Engineer: The target is a type II toxin-antitoxin system RelE/ParE family toxin from Methanomicrobia: MYNVLINKDAQKYVDSLTEKSKRQVKKKLEMLKDNPHPGRADKKKLQLPNYDLFWMHVSRSYTIFYRIYEEEKTVKVLDIMTIEEAHKKYGML

The starting minibinder is: MLEEKLEKIMEEVDKELEKLSKKDVSKYSDEQIRNSEEFLIGQFEGAVEEEVEEEYDEEEKKKVRKFKRKIRRKIRRFFRRLRKKKEENQ

Here is the predicted structure of the unmutated complex.
């Protein structure tokens, strides 16, 4: 079982969401405690040249970006943004 | 109705792919192209799940699974063609 840590800016983002959206995000974050590794359709490795970053969507609204520190059994959530913002930052927008 | 909701989602998929077809693929890295492919698949499979949350019967669950596969195949085919165009233009 993994310890899930959220960076301060990502936590502020979650705190700003509606109660429904907060529950959806929290439910997805709980999944990371059990298994943060890709092997299901909803958790994937972001394609970056020199950096291991993983992501998963929350419904059709948000993307959660995180790293896995296997020796410490720790997941650090580094960023949460809309799916459109994820496309702009890492994709073809 | 389920069928109408799913058709509307497919129209949204077509619209997003049309926008991408107009972009200059040579401006983007292979990583950016792959990331957009995976983001879109997740986005629209998620849209299907949200529209059918009140669906309970096994026959309709089967329709949803088939429709998700249809979306995934369409997006995968589009990006396969997009990568082919990029290779030909290099």

Analyst: Every structure and binding effect here comes from computer prediction, not measurement.

Engineer: In the binder's second helix, Glu31 touches target Gln47 and Gln43 touches target Ile83. Gain, loss or no change from E31D/Q43N?

Analyst: A predicted loss. Both shorter residues keep their partners, and Asn43 adds target Arg60, while binder Phe39 loses target His57. Shortening may loosen the fit, but neither swap can be singled out.

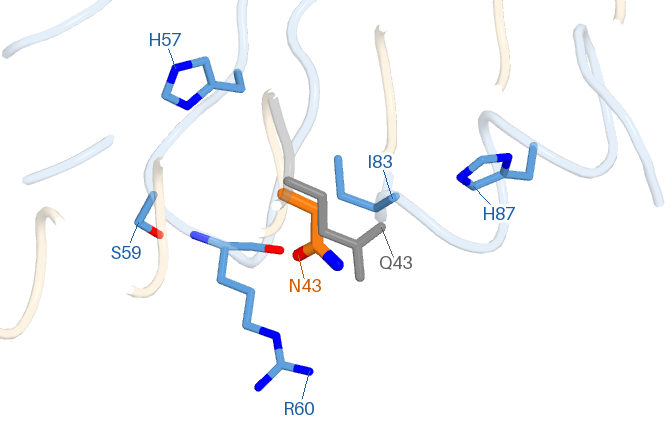
Q43N near target Arg60 and Ile83, with the old side chain gray, the new one orange and target residues blue. Only one of the repeated predictions is pictured each time, with dashes for its possible hydrogen bonds; some don't hold up in repeat predictions, and the text doesn't count them.

Engineer: Binder Asn35 touches target Leu46 and hydrogen-bonds to the backbone of Gln47 and Tyr90. Would N35H leave binding unaffected?

Analyst: No, predicted binding drops. His35 keeps Leu46 and Tyr90 but loses Gln47. A small amide probably bridges those backbone sites better than a ring.

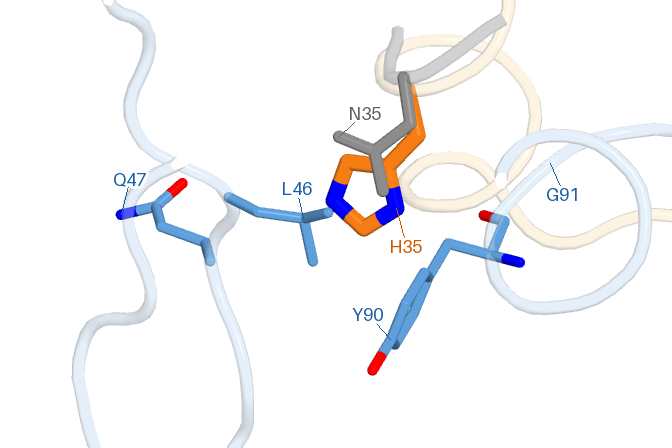
N35H with target Leu46, Gln47 and Tyr90.

Engineer: Binder Leu40 rests against target His87, and Glu50 against target Ser59. Does L40V/E50M push affinity up or down?

Analyst: Sharply down in the prediction, with no reliable placement of the binder. Valine's shorter reach and poorer helix preference, or the lost charge near target Arg60, could be responsible.

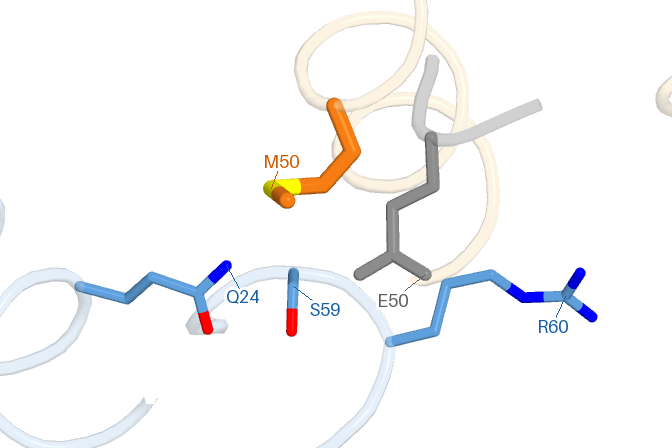
E50M with target Ser59 and Arg60.

Engineer: Binder Ser36 hydrogen-bonds to target His87 and the Met92 backbone. Glu38 touches target Trp55 and forms a salt bridge with Lys44. Does S36Y/E38Q make a weaker binder?

Analyst: Yes, much weaker as modelled, and the complex becomes uncertain. Tyrosine may overfill serine's space, and glutamine cannot form the salt bridge. Either could matter.

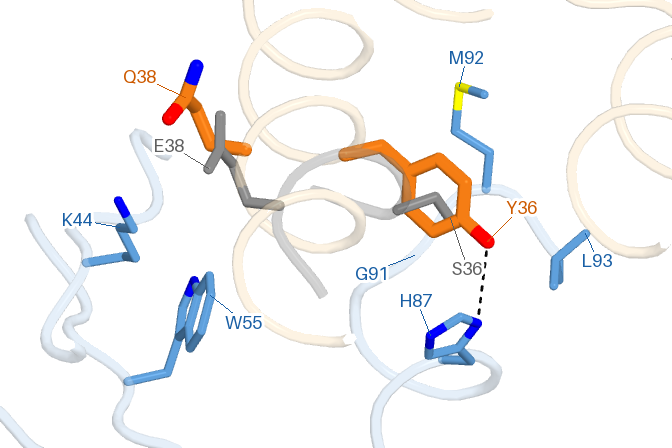
S36Y/E38Q with target Lys44, Trp55, His87 and Met92.

Engineer: Binder Phe39 fills a target pocket lined by Leu46, Trp55, His57, Phe65, Ala86, His87 and Tyr90, while Glu31 touches target Gln47. Is E31W/F39L harmful or helpful?

Analyst: Very harmful by prediction, leaving no trustworthy arrangement. Leucine probably underfills the aromatic pocket, though the bulky tryptophan may contribute.

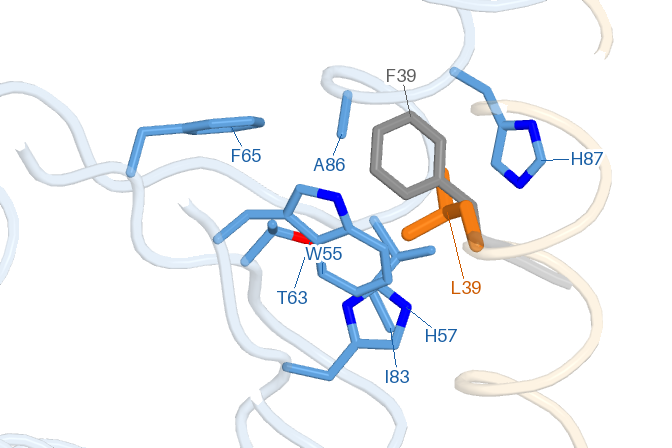
F39L, overlaid on the earlier design's pose, with target Trp55, Phe65 and His87.

Engineer: Binder Phe39 also hydrogen-bonds to target His57 through its backbone. Gain, loss or no change from F39P?

Analyst: A large computed loss, with no dependable docking. Proline removes the aromatic ring and probably disrupts the second helix.

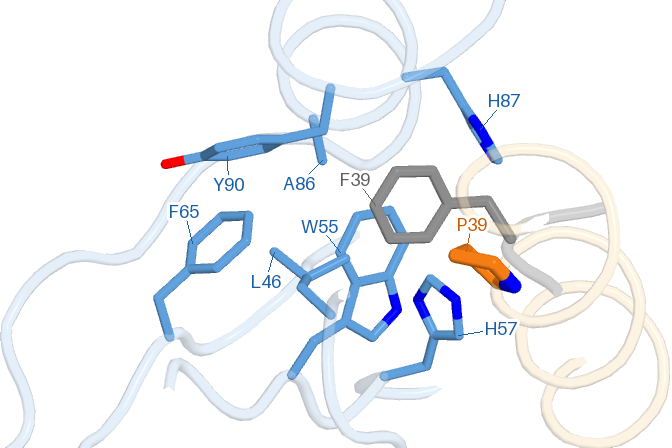
F39P with target Trp55, His57 and Phe65.

Engineer: Phe79, in the binder's third helix, only grazes target Met92. Is it true that F79Y leaves binding unaffected?

Analyst: Yes, essentially, in the prediction. Tyr79 stays just as peripheral, so its hydroxyl probably has little to do. Binder Ser36 trades its Met92 hydrogen bond for contact with target His87 and Gly91. The starting design remains the baseline.

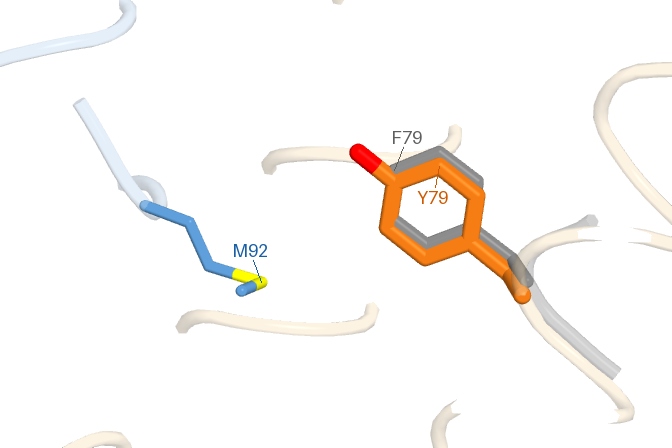
F79Y beside target Met92.

Engineer: Lys23, in a binder loop, touches target Leu93, and Phe39 occupies the pocket. Up or down with K23Y/F39Q?

Analyst: Predicted affinity goes far down, and the binder's position is unresolved. A polar amide likely suits that hydrophobic pocket poorly, but the loop swap's share is unknown.

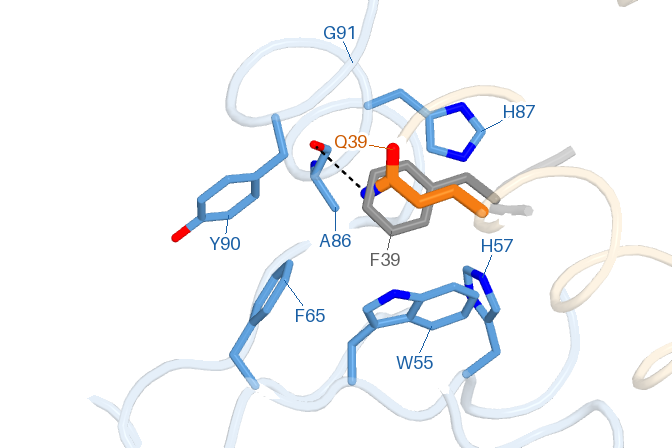
F39Q with target Trp55, Phe65 and Tyr90.

Engineer: Binder Ile33 leans on target Met92, and Phe39 reaches across the pocket. Does I33L/F39L weaken the binder?

Analyst: Yes, it is predicted to be weaker. Leu33 keeps Met92. Leu39 touches target Trp55, Ile83, Ala86 and His87 but loses Leu46, His57, Phe65 and Tyr90, suggesting an underfilled pocket despite new hydrogen bonds elsewhere. The drop is milder than with E31W/F39L, so the accompanying swap matters too.

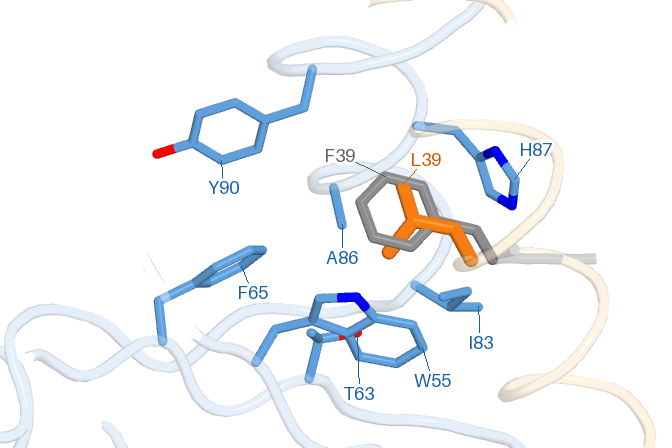
F39L with target Trp55, Ile83, Ala86 and His87.

Engineer: Binder Leu40 meets target His87, and Ala47 meets target Arg60. Is L40M/A47Q harmful or helpful?

Analyst: Harmful, as modelled. Gln47 of the binder gains a hydrogen bond to Arg60, but Met40 has no lasting target contact. Losing the leucine against His87 may outweigh that bond.

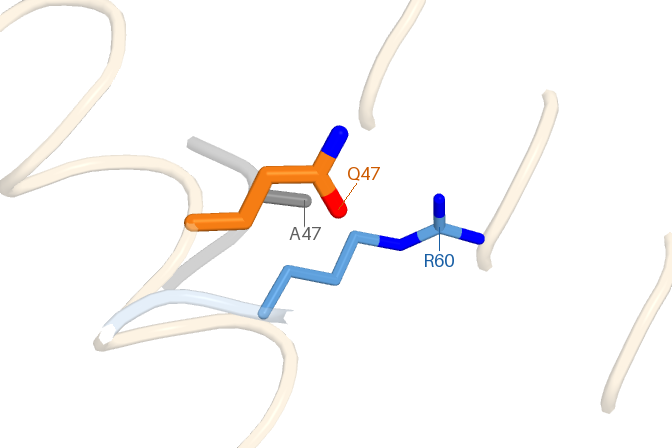
A47Q beside target Arg60.

Engineer: Binder Asn35 bridges the target backbone at Gln47 and Tyr90, and Glu38 pairs with target Lys44. Gain, loss or no change from N35Y/E38F?

Analyst: A predicted loss. Both rings find surfaces to lie against, but the Tyr90 hydrogen bond and Lys44 salt bridge disappear, and binder Glu31 and Arg34 lose target Gln47. Bulk seems a poor substitute for these polar links.

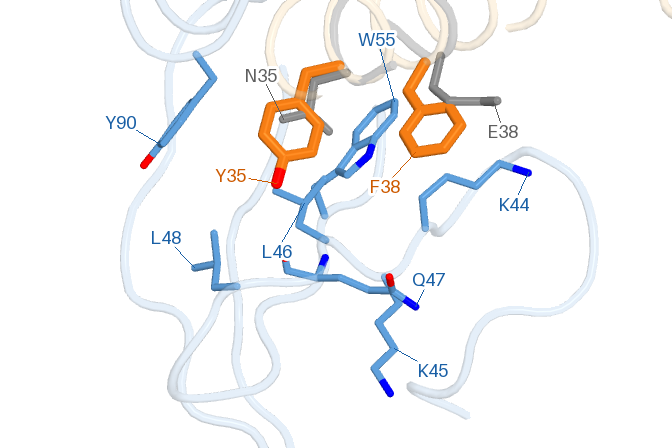
N35Y/E38F with target Lys44, Gln47, Trp55 and Tyr90.

Engineer: Binder Gly42 just brushes target His57. Would G42Y leave binding unaffected?

Analyst: No, computed binding drops steeply, and no credible complex emerges. The helix probably lies too close to the target here to admit a large side chain.

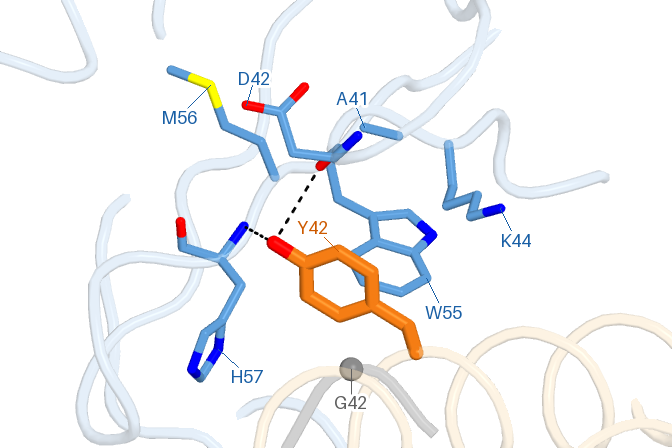
G42Y with target Asp42, Trp55 and His57.

Engineer: Binder Phe39 sits among aromatics, including target Trp55, Phe65 and Tyr90. Does F39W push affinity up or down?

Analyst: Far down, by prediction, with the binding mode left in doubt. Tryptophan is probably too large, so the pocket seems to select for shape as well as aromatic character.

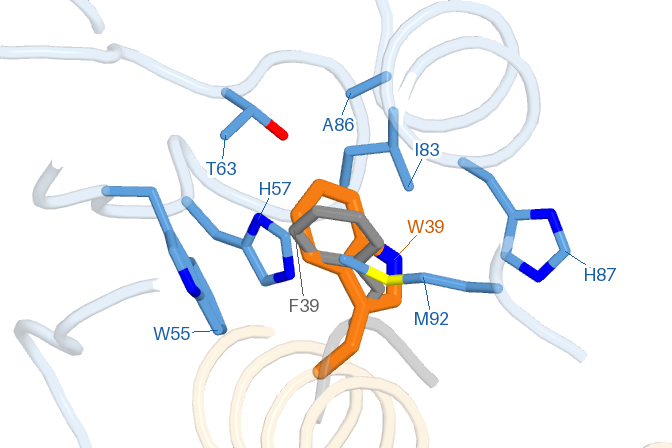
F39W with target Trp55, His57 and His87.

Engineer: Leu20, in the binder's first helix, skims target Met92, and Gln43 touches target Ile83. Is L20Y/Q43M a weaker binder?

Analyst: Not weaker, about equivalent as modelled, so the baseline stands. Tyr20 contacts Met92 and hydrogen-bonds to target His87, and Met43 keeps Ile83, while binder Glu50 loses target Ser59. These changes may offset each other.

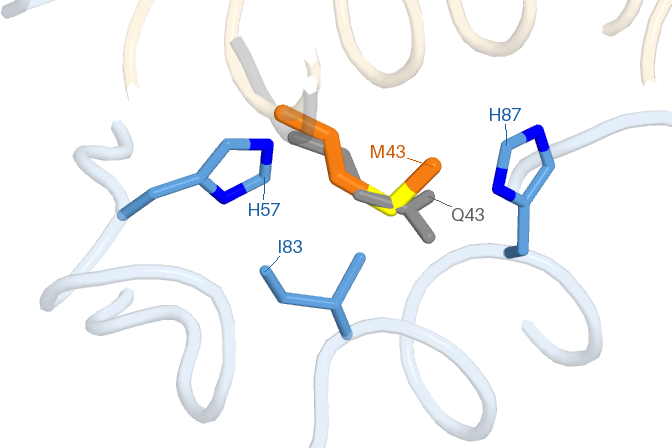
Q43M with target His57, Ile83 and His87.

Engineer: Binder Gln43 lies against target Ile83. Is Q43R alone harmful or helpful?

Analyst: Helpful in the prediction, and this mutant becomes the baseline. Arg43 keeps Ile83, though it nears the like-charged target Arg60. Binder Lys23 and Glu38 gain backbone hydrogen bonds with target Met92 and Lys44, respectively, which may reflect better seating. Binder Phe39 loses His57 here too, so that contact alone is unlikely to explain the earlier drops.

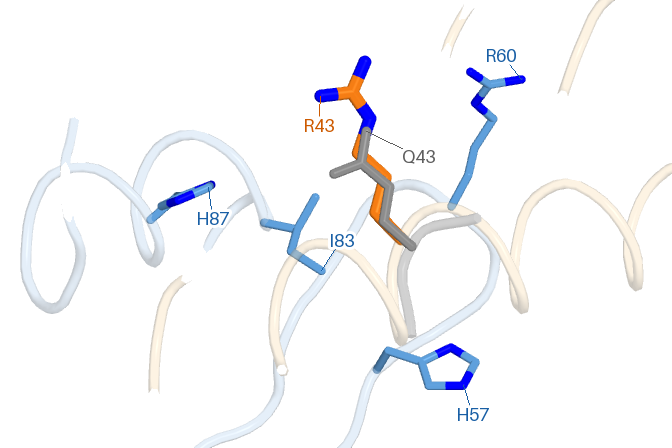
Q43R with target Arg60, Ile83 and His87.

Engineer: In this baseline, binder Ser36 nestles against target His87 and Met92, hydrogen-bonding to both. Gain, loss or no change from S36N?

Analyst: A large predicted loss, with no convincing placement. Even asparagine seems too big for this site, which fits the tyrosine mutant's result.

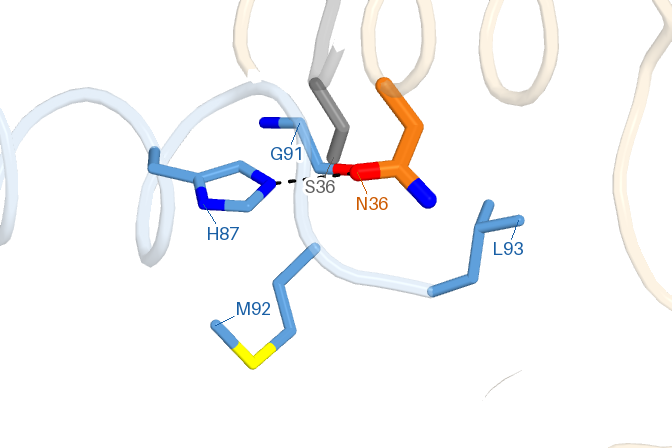
S36N with target His87, Gly91 and Met92.

Engineer: Binder Glu12 forms a salt bridge with target Arg60, and Leu20 lightly touches target Met92 and Leu93. Would E12Q/L20M leave binding unaffected?

Analyst: No, predicted binding rises, and both swaps join Q43R in the baseline. Gln12 gives up the salt bridge and only grazes Arg60, while Met20 settles against Met92. Better hydrophobic packing is a plausible cause, but neither swap is isolated.

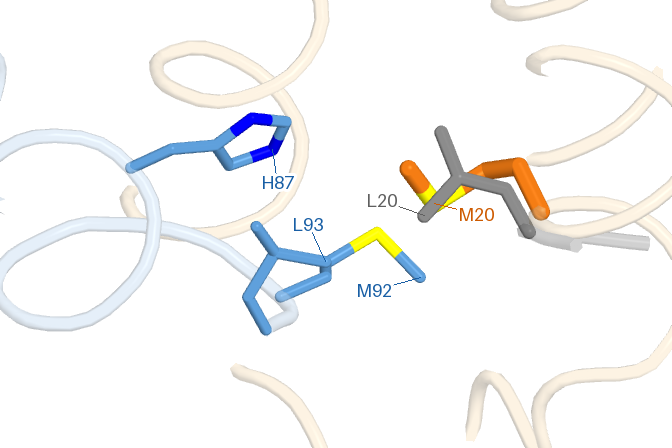
L20M with target His87, Met92 and Leu93.

Engineer: Tyr28, in a binder loop, also rests on target Met92. Up or down with Y28M?

Analyst: Sharply down as computed, and the complex is no longer well defined. The ring may enclose Met92 or brace the loop, though that contact alone hardly explains so large an effect.

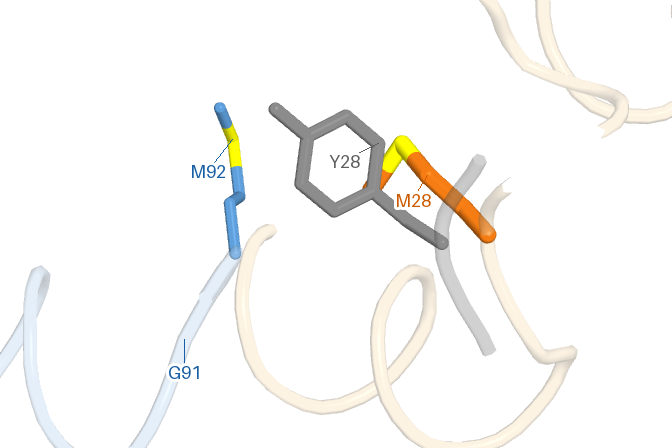
Y28M with target Gly91 and Met92.

Engineer: Which design comes out best overall?

Analyst: The E12Q/L20M/Q43R mutant, predicted to be far better than the start, with a confidently modelled interface: MLEEKLEKIMEQVDKELEKMSKKDVSKYSDEQIRNSEEFLIGRFEGAVEEEVEEEYDEEEKKKVRKFKRKIRRKIRRFFRRLRKKKEENQ

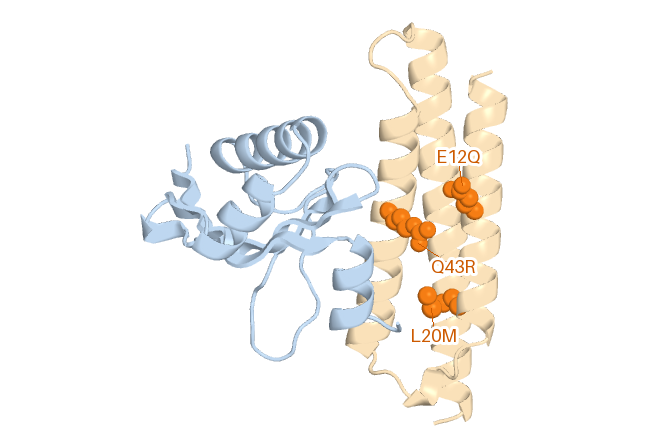
The final complex, with the target pale blue, the binder pale orange and side chains that differ from the start as orange spheres.

Engineer: What does this target want from a binder?

Analyst: The predictions favor a second helix anchored by Phe39 in the pocket around target Trp55, Phe65 and Tyr90. They favor small residues beside it, Ser36 and Gly42, with Asn35 bonding to the target backbone. Binder Glu38, pairing with target Lys44, and Leu40, against target His87, look worth keeping, though they change only alongside other swaps.

Around target Met92, they favor a hydrophobic cradle that includes binder Tyr28, Met20 and Ile33. At binder position 43 they favor arginine, which in the final model touches target Ile83 and forms a salt bridge with Glu84. There, binder Glu50 and Glu51 pair with target Arg60, and the Glu12 bridge appears dispensable.

They argue against resizing Phe39 or making it polar, putting proline in its place, adding bulk at binder positions 35, 36 or 42, and removing the ring at 28.